Editing a minibinder against a bacterial HicB family antitoxin

Our target was a HicB family antitoxin from a bacterial toxin-antitoxin system.

Here is its sequence: MKKSNHYLKIVEWSEEDQCYVGTCPGLMLGGIHGDDEAKVYKELCQAVEEWIEIYQKDQDPLPESTAGKEYSGKFVVRVGRDLHKALAIDALRHGESLNAYCVNKLREERSPNEGNRRMQGSSRRACTPSSSKKTLMHPSRRFRENRDDV

And here is the 68-residue minibinder we started from: QIIELFNELLRMLKRPPDQIDYKELRELFQKLLEEVAKETGGDEDAAKEVRQSYVRMMKKSQKEARKQ

Co-folded model of the target and the binder:
């Protein structure tokens, strides 16, 4: 019925900002910040409605639904010839299919808090060598980092 | 003033979306809405136009980032 029901709305505490942040990924950029979780949600709903109105006024197609969406587990990525070749060779070196190798790398990147210590220490026949998972698709990382070596 | 706040919003939105401080951006937008309310005596049509401009600027920034 309402088009806003087709989009995930997320309100969560942000340790970095020390407040609640409401977002609607895939539809709107940015978020609503505040100390009152319920108020943040109410303002988020209003913002989502405004974004939908502007898409419609400008006759831009709405982004794909993100709530209740089914995912097949298959998608296509254009990685370019150089990266395709590198991934294929790396998968061979690890004794894995290209698909399995890529899945392992993507899964590792998705869990940065946990064992993403770059060192992948358990590579006996490796399945996880990797490295960089920098969260290419996780934009909330701030970089001021960690550079304090001592 | 209003023009200075608007220009500052535009400058922030020229950054790549993953480098924008969205808390600061929203605070600046709210300050802009307050100044518009002061200058127009609470005109809701003016406030609505400012909100729509803000959403359009952000939508444009998002669309540009997806073009990579």
């Amino acid at each position: 019925m309402k088009k806003s029901n087709h989009y995930l709305k997320i309100v969560e505490w942000s340790e970095e900002d020390q407040c609640y942040v409401g977002t609607c990924p895939g539809l709107m950029l940015g978020g609503i910040h505040g100390d009152d979780e319920a108020k943040v949600y109410k303002e988020l709903c209003q913002a989502v409605e405004e974004w939908i109105e502007i898409y419609q006024k400008d006759q831009d197609p709405l982004p794909e639904s993100t709530a209740g969406k089914e995912y097949s587990g298959k998608f296509v990525v254009r990685v370019g010839r150089d990266l395709h070749k590198a991934l294929a060779i790396d998968a061979l070196r690890h004794g894995e299919s290209l698909n399995a190798y890529c899945v392992n790398k993507l899964r590792e990147e998705r869990s940065p808090n946990e064992g993403n210590r770059r060192m992948q220490g358990s590579s006996r026949r490796a399945c996880t060598p990797s490295s960089s998972k920098k969260t290419l698709m996780h934009p909330s990382r701030r970089f001021r980092e960690n550079r304090d070596d001592v | 003033q209003i023009i200075e706040l608007f220009n500052e919003l535009l400058r922030m939105l020229k950054r790549p979306p993953d480098q924008i401080d969205y808390k600061e951006l929203r605070e600046l937008f709210q300050k802009l809405l307050e100044e518009v309310a002061k200058e127009t005596g609470g005109d809701e049509d003016a406030a609505k136009e400012v909100r729509q401009s803000y959403v359009r600027m952000m939508k444009k920034s998002q669309k540009e980032a997806r073009k990579q």

Nothing was measured at the bench, so every structure and every effect on binding is a computational prediction.

The first candidate carried Y22K, in the binder's second helix. For binding to the target, this edit was predicted to be strongly detrimental. The binder's Tyr22 had rested against Leu29 and Gly30 in a target loop, and with lysine there, the binder could no longer be placed reliably. A flexible, charged chain was probably a poor substitute for a flat ring on that surface. The starting design remained the parent sequence, meaning the best so far and the basis for the next edit.

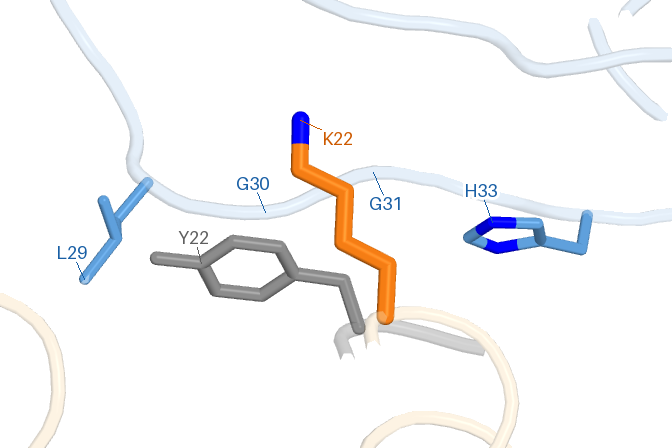
Y22K laid onto the earlier pose, with the old side chain in gray, the new one in orange, and target Leu29, Gly30, Gly31 and His33 in blue. Throughout, dashed lines are the polar contacts of just the one model drawn; the discussion ignores those that don't recur across predictions.

Next came V55I, in the third helix. Our model suggested that it enhanced recognition of the target. The binder's valine had touched Trp51 and Ile54 on a target helix. Isoleucine kept those contacts and also reached Glu50, while the binder's Gln62 gained a hydrogen bond to target Tyr55. The extra carbon plausibly filled the space more completely, and this candidate became the parent sequence.

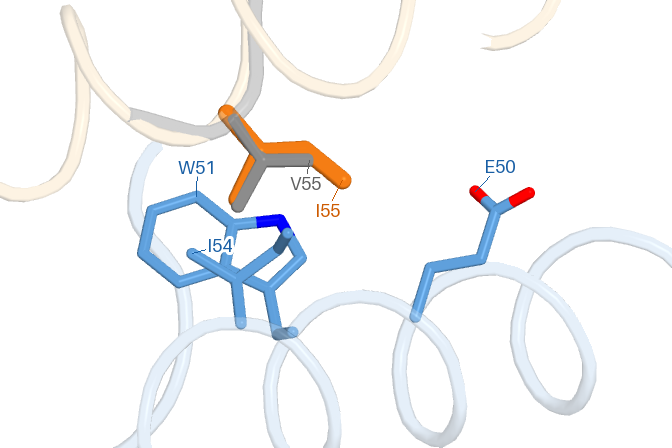
V55I beside target Glu50, Trp51 and Ile54.

Now, when it came to I55Q, predicted binding got much worse. Where isoleucine had nestled against target Glu50, Trp51 and Ile54, glutamine left us without a dependable bound structure. Presumably its polar amide was costly to bury against such a greasy patch. We kept Ile55.

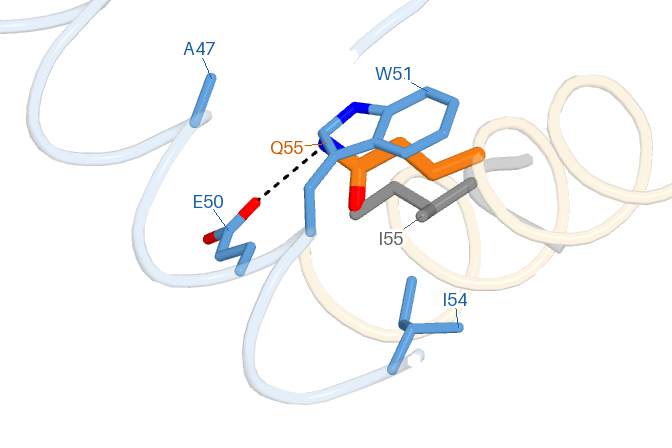
I55Q with target Ala47, Glu50, Trp51 and Ile54.

For R56V, one position along, the binding outlook was likely negative. The binder's arginine had leaned on target Ile54 and Asp58 and made a salt bridge with the aspartate. Valine retained only the Ile54 contact, which suggested that reach and charge mattered here. The parent sequence was unchanged.

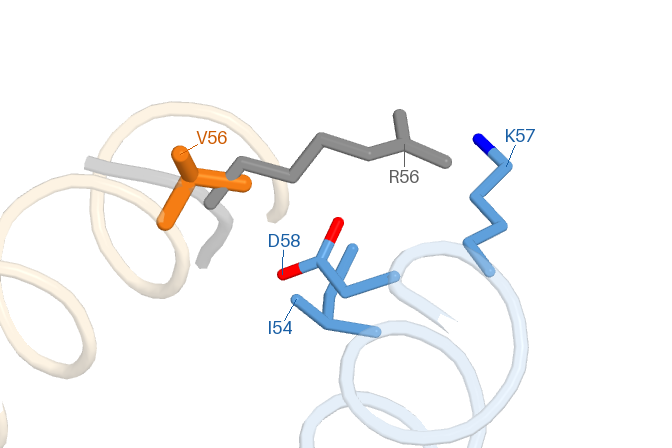
R56V near target Ile54, Lys57 and Asp58.

The next candidate carried M58Q, also in the third helix, and for binding to the target it was computed to be detrimental. Glutamine touched target Leu29 and Trp51, just as methionine had, although the bond from binder Gln62 to target Tyr55 disappeared. Those nonpolar neighbors probably suited methionine better than an amide of similar length, and Met58 stayed.

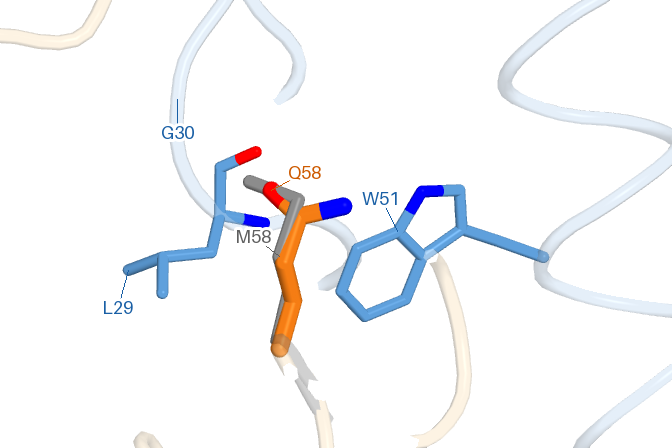
M58Q alongside target Leu29, Gly30 and Trp51.

Then Y22W and R66Q came together, and our model suggested that the pair hindered recognition of the target. Tryptophan lay against target Leu29 and Gly30 as tyrosine had. Near the end of the binder's third helix, Arg66 had hydrogen-bonded to the backbone of target Gly26, whereas glutamine found no lasting partner. This candidate alone could not tell us which edit was responsible, and neither was kept.

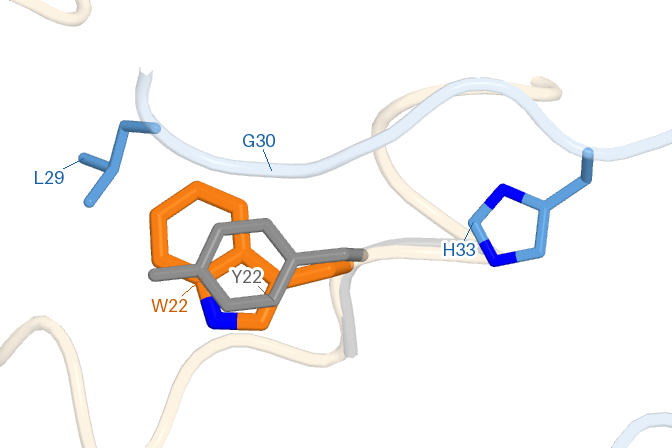
Y22W with target Leu29, Gly30 and His33.

When it came to R51M, in the third helix, modelled binding got much worse. The binder's Arg51 had formed a salt bridge with target Glu50, and with methionine the arrangement of the complex became uncertain. Methionine is long but uncharged, so the missing charge pairing was the likely cause. We held on to Arg51.

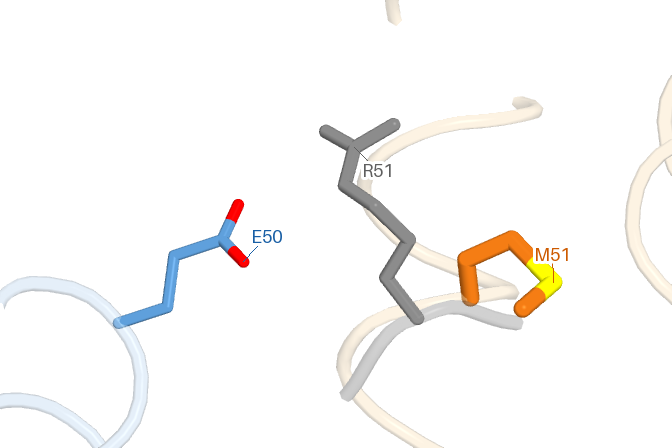
R51M laid onto the earlier pose, next to target Glu50.

With Y22Q, the computed binding outlook was strongly negative. Glutamine traded the ring's contact with target Leu29 and Gly30 for a hydrogen bond to the Gly30 backbone. Nearby, binder Lys23 and Arg26 gained salt bridges to target Asp17, but Lys23 let go of that residue's backbone and of target His33. The new polar contacts apparently could not make up for the ring, and Tyr22 stayed.

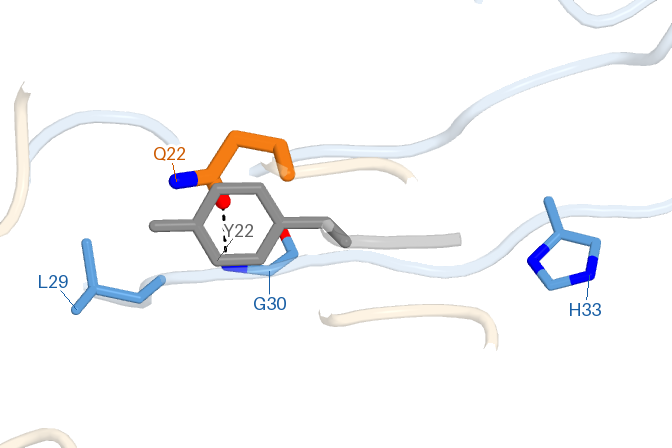
Y22Q beside target Leu29, Gly30 and His33.

For binding to the target, Q62R, in the third helix, was predicted to be detrimental. Glutamine had hydrogen-bonded to target Tyr55, while arginine turned to the backbone of target Gly26, Leu27 and Met28. Meanwhile, binder Arg66 lost its bond to Gly26, and binder Lys59 came away from target Trp51. The longer side chain may have gained its contacts at its neighbors' expense. The edit was dropped.

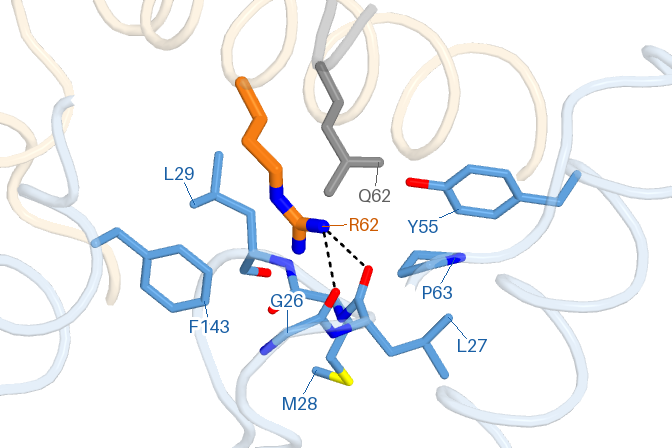
Q62R among target Gly26, Leu27, Met28, Leu29 and Tyr55.

Our model suggested that R56Q greatly hindered recognition of the target. Glutamine still touched target Ile54, but offered Asp58 a hydrogen bond in place of arginine's salt bridge. The binder shifted, and its Lys23, Gln62 and Arg66 lost their hydrogen bonds to the target. Taken with the valine result, this pointed to a role for positive charge, and we kept Arg56.

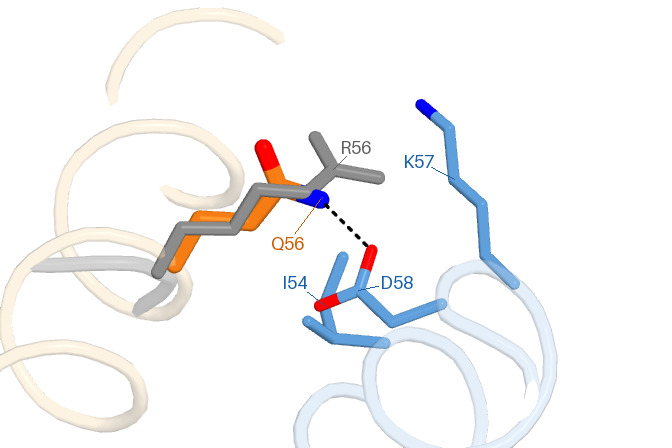
R56Q near target Ile54, Lys57 and Asp58.

Now, with I55A, predicted binding got much worse. Isoleucine had spanned target Glu50, Trp51 and Ile54, and alanine yielded no trustworthy placement. The progression from alanine through valine to isoleucine suggested that this site rewarded bulk, and glutamine suggested that the bulk had to be nonpolar. Ile55 remained.

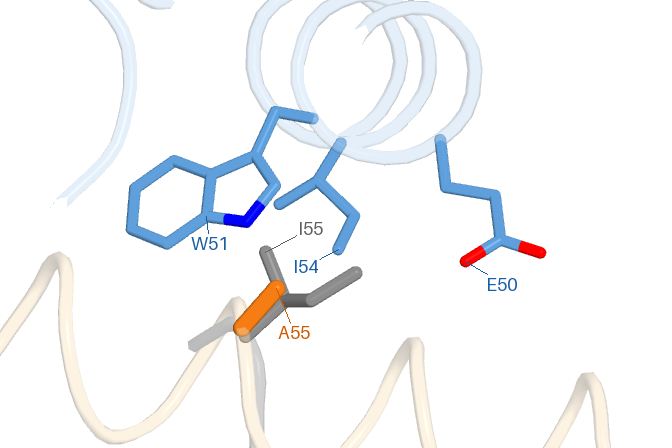
I55A facing target Glu50, Trp51 and Ile54.

For K23E with R26N, both in the second helix, the modelled binding outlook was strongly negative. Binder Lys23 had touched target Asp17 and His33 and bonded to the Asp17 backbone, while binder Arg26 had rested on target Ile32. Neither replacement held a steady contact, and the binder moved. Making this face more negative near Asp17 may have hurt, though the edits could not be judged separately. Both were discarded.

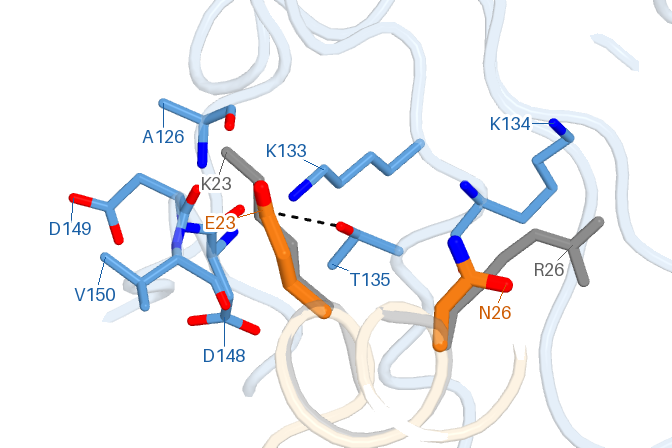
K23E and R26N, with the old binder laid onto the new pose, near target residues including Lys133, Lys134, Asp148 and Asp149.

Another candidate combined Y22H and K59N, and for binding to the target the combination was predicted to be highly detrimental. Binder Tyr22 had covered target Leu29 and Gly30. In the third helix, binder Lys59 had laid its chain along target Trp51 and Tyr55 and paired its charge with Asp58 and Asp60. After the edits, no convincing complex emerged. Short, neutral asparagine seemed ill suited to lysine's jobs, but histidine could also have been to blame. The parent sequence stood.

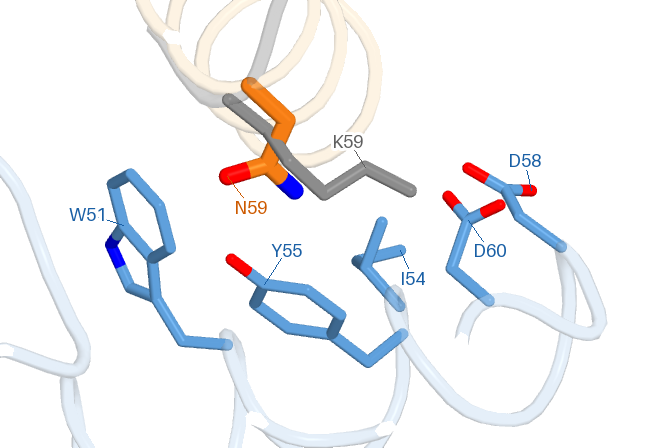
K59N laid onto the earlier pose, with target Trp51, Ile54, Tyr55, Asp58 and Asp60.

Our model suggested that M58Y with K63M, both in the third helix, severely hindered recognition of the target. Tyrosine kept methionine's partners, target Leu29 and Trp51, and binder Met63 settled against target Asp60, which lysine had only grazed. But the binder shifted, separating its Tyr22 from target Gly30 and its Lys23 from target Asp17. The bulky new ring may have pushed it aside, although neither edit was tested alone. Neither went forward.

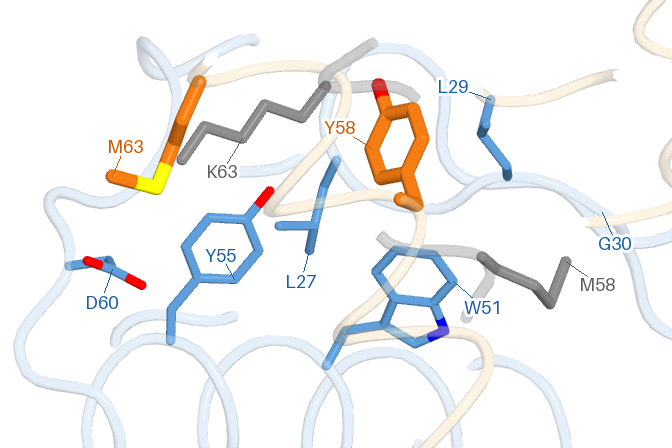
M58Y and K63M with target Leu29, Trp51, Tyr55 and Asp60.

When it came to S61A with R66Q, in the same helix, predicted binding stayed about where it was. Alanine, like serine, only brushed target Leu29. Glutamine again gave up arginine's bond to target Gly26. Elsewhere, binder Gln62 lost its bond to target Tyr55, and binder Lys63 gained a salt bridge to target Asp60. This hinted that Arg66 was dispensable and that tryptophan had been the trouble in the earlier pairing. The parent sequence did not change.

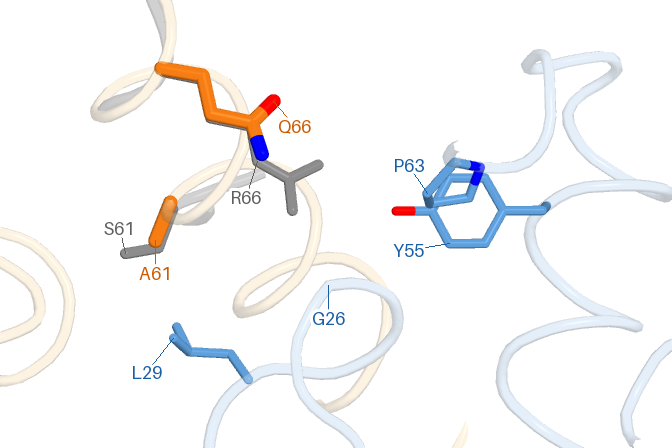
R66Q and S61A near target Gly26, Leu29, Tyr55 and Pro63.

For Y22E, the predicted binding outlook was strongly negative. Glutamate hardly reached target Leu29 and Gly30, where tyrosine had sat. Binder Arg26 and Gln30 picked up new contacts, but binder Lys23 lost its hold on target His33 and the Asp17 backbone. Once more, a flexible polar chain seemed unable to stand in for the ring, and we kept Tyr22.

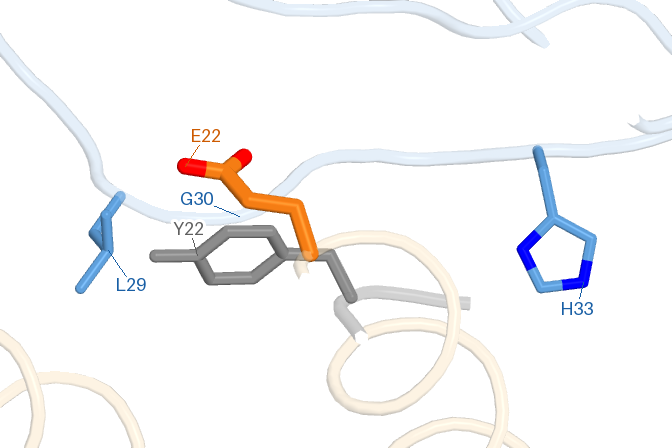
Y22E beside target Leu29, Gly30 and His33.

For binding to the target, Q62E was computed to be highly detrimental. Glutamine's hydrogen bond to target Tyr55 gave way to a contact with target Leu29, and the binder shifted. Its Arg66 lost target Gly26, while its Lys48 gained a salt bridge to target Glu53. Since arginine had also fared worse, this site might have disfavored either charge, though the contacts did not settle that. Gln62 stayed.

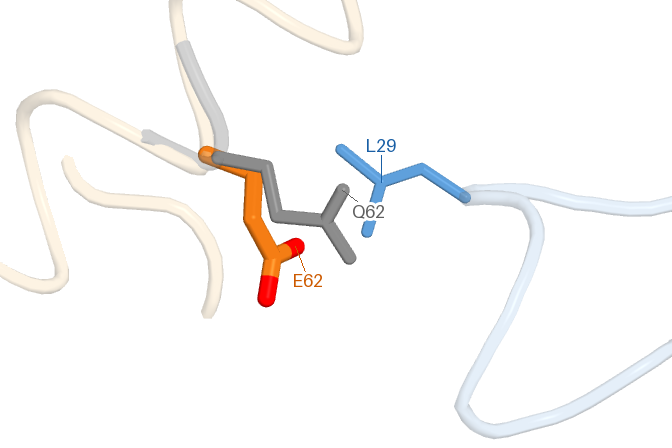
Q62E, with the old binder laid onto the new pose, beside target Leu29.

Then came R26Y with Q52L, and our model suggested that together they enhanced recognition of the target. In the second helix, tyrosine kept arginine's contact with Ile32 on a target strand, added His33, and hydrogen-bonded to target Glu43. In the third, leucine kept glutamine's contact with target Ile54 and added Glu50. Binder Lys48 gained a salt bridge to target Glu53, while binder Gln62 lost its bond to target Tyr55. Broader packing plausibly explained the gain, though neither edit could claim it alone. Both entered the parent sequence.

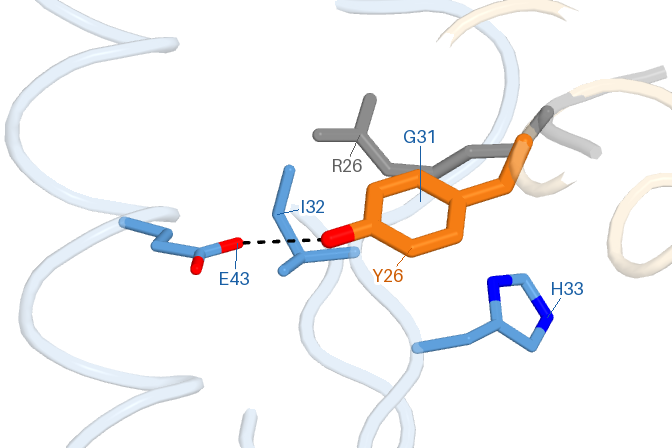
R26Y with target Gly31, Ile32, His33 and Glu43.

That candidate was the best overall. It carried V55I, R26Y and Q52L, its interface was modelled with confidence, and its predicted binding was far better than that of the starting design.

Here is its sequence: QIIELFNELLRMLKRPPDQIDYKELYELFQKLLEEVAKETGGDEDAAKEVRLSYIRMMKKSQKEARKQ

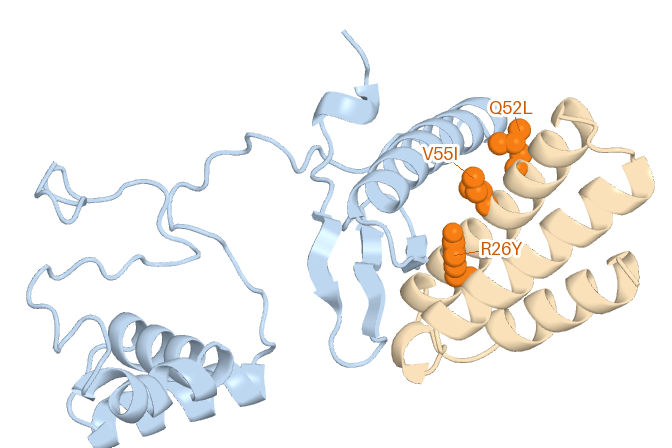
The whole final complex, with the target in pale blue, the binder in pale orange, and the side chains changed by R26Y, Q52L and V55I as orange spheres.

So what did this target want from a binder? The predictions favored a nonpolar center on the binder's third helix, with Ile55 against target Trp51 and Ile54, and Met58 against target Leu29 and Trp51. Around it they favored long, positive side chains, with binder Arg51 meeting target Glu50 and binder Arg56 meeting target Asp58. Binder Lys59, beside target Asp58 and Asp60, and binder Lys48, beside target Glu53, fitted that pattern, although their individual worth was untested. On the second helix, the predictions favored Tyr22 over target Leu29 and Gly30, with binder Lys23 reaching the backbone of target Asp17. Binder Tyr26 and Leu52 were favored as a pair.

The predictions argued against a small or polar side chain at binder position 55, an amide at 58, a flexible polar replacement for Tyr22, the loss of positive charge at 51 or 56, and either charge at 62. They also counseled against judging an edit by its new hydrogen bonds or salt bridges alone, since several candidates gained those while disturbing existing contacts, and were predicted to bind worse.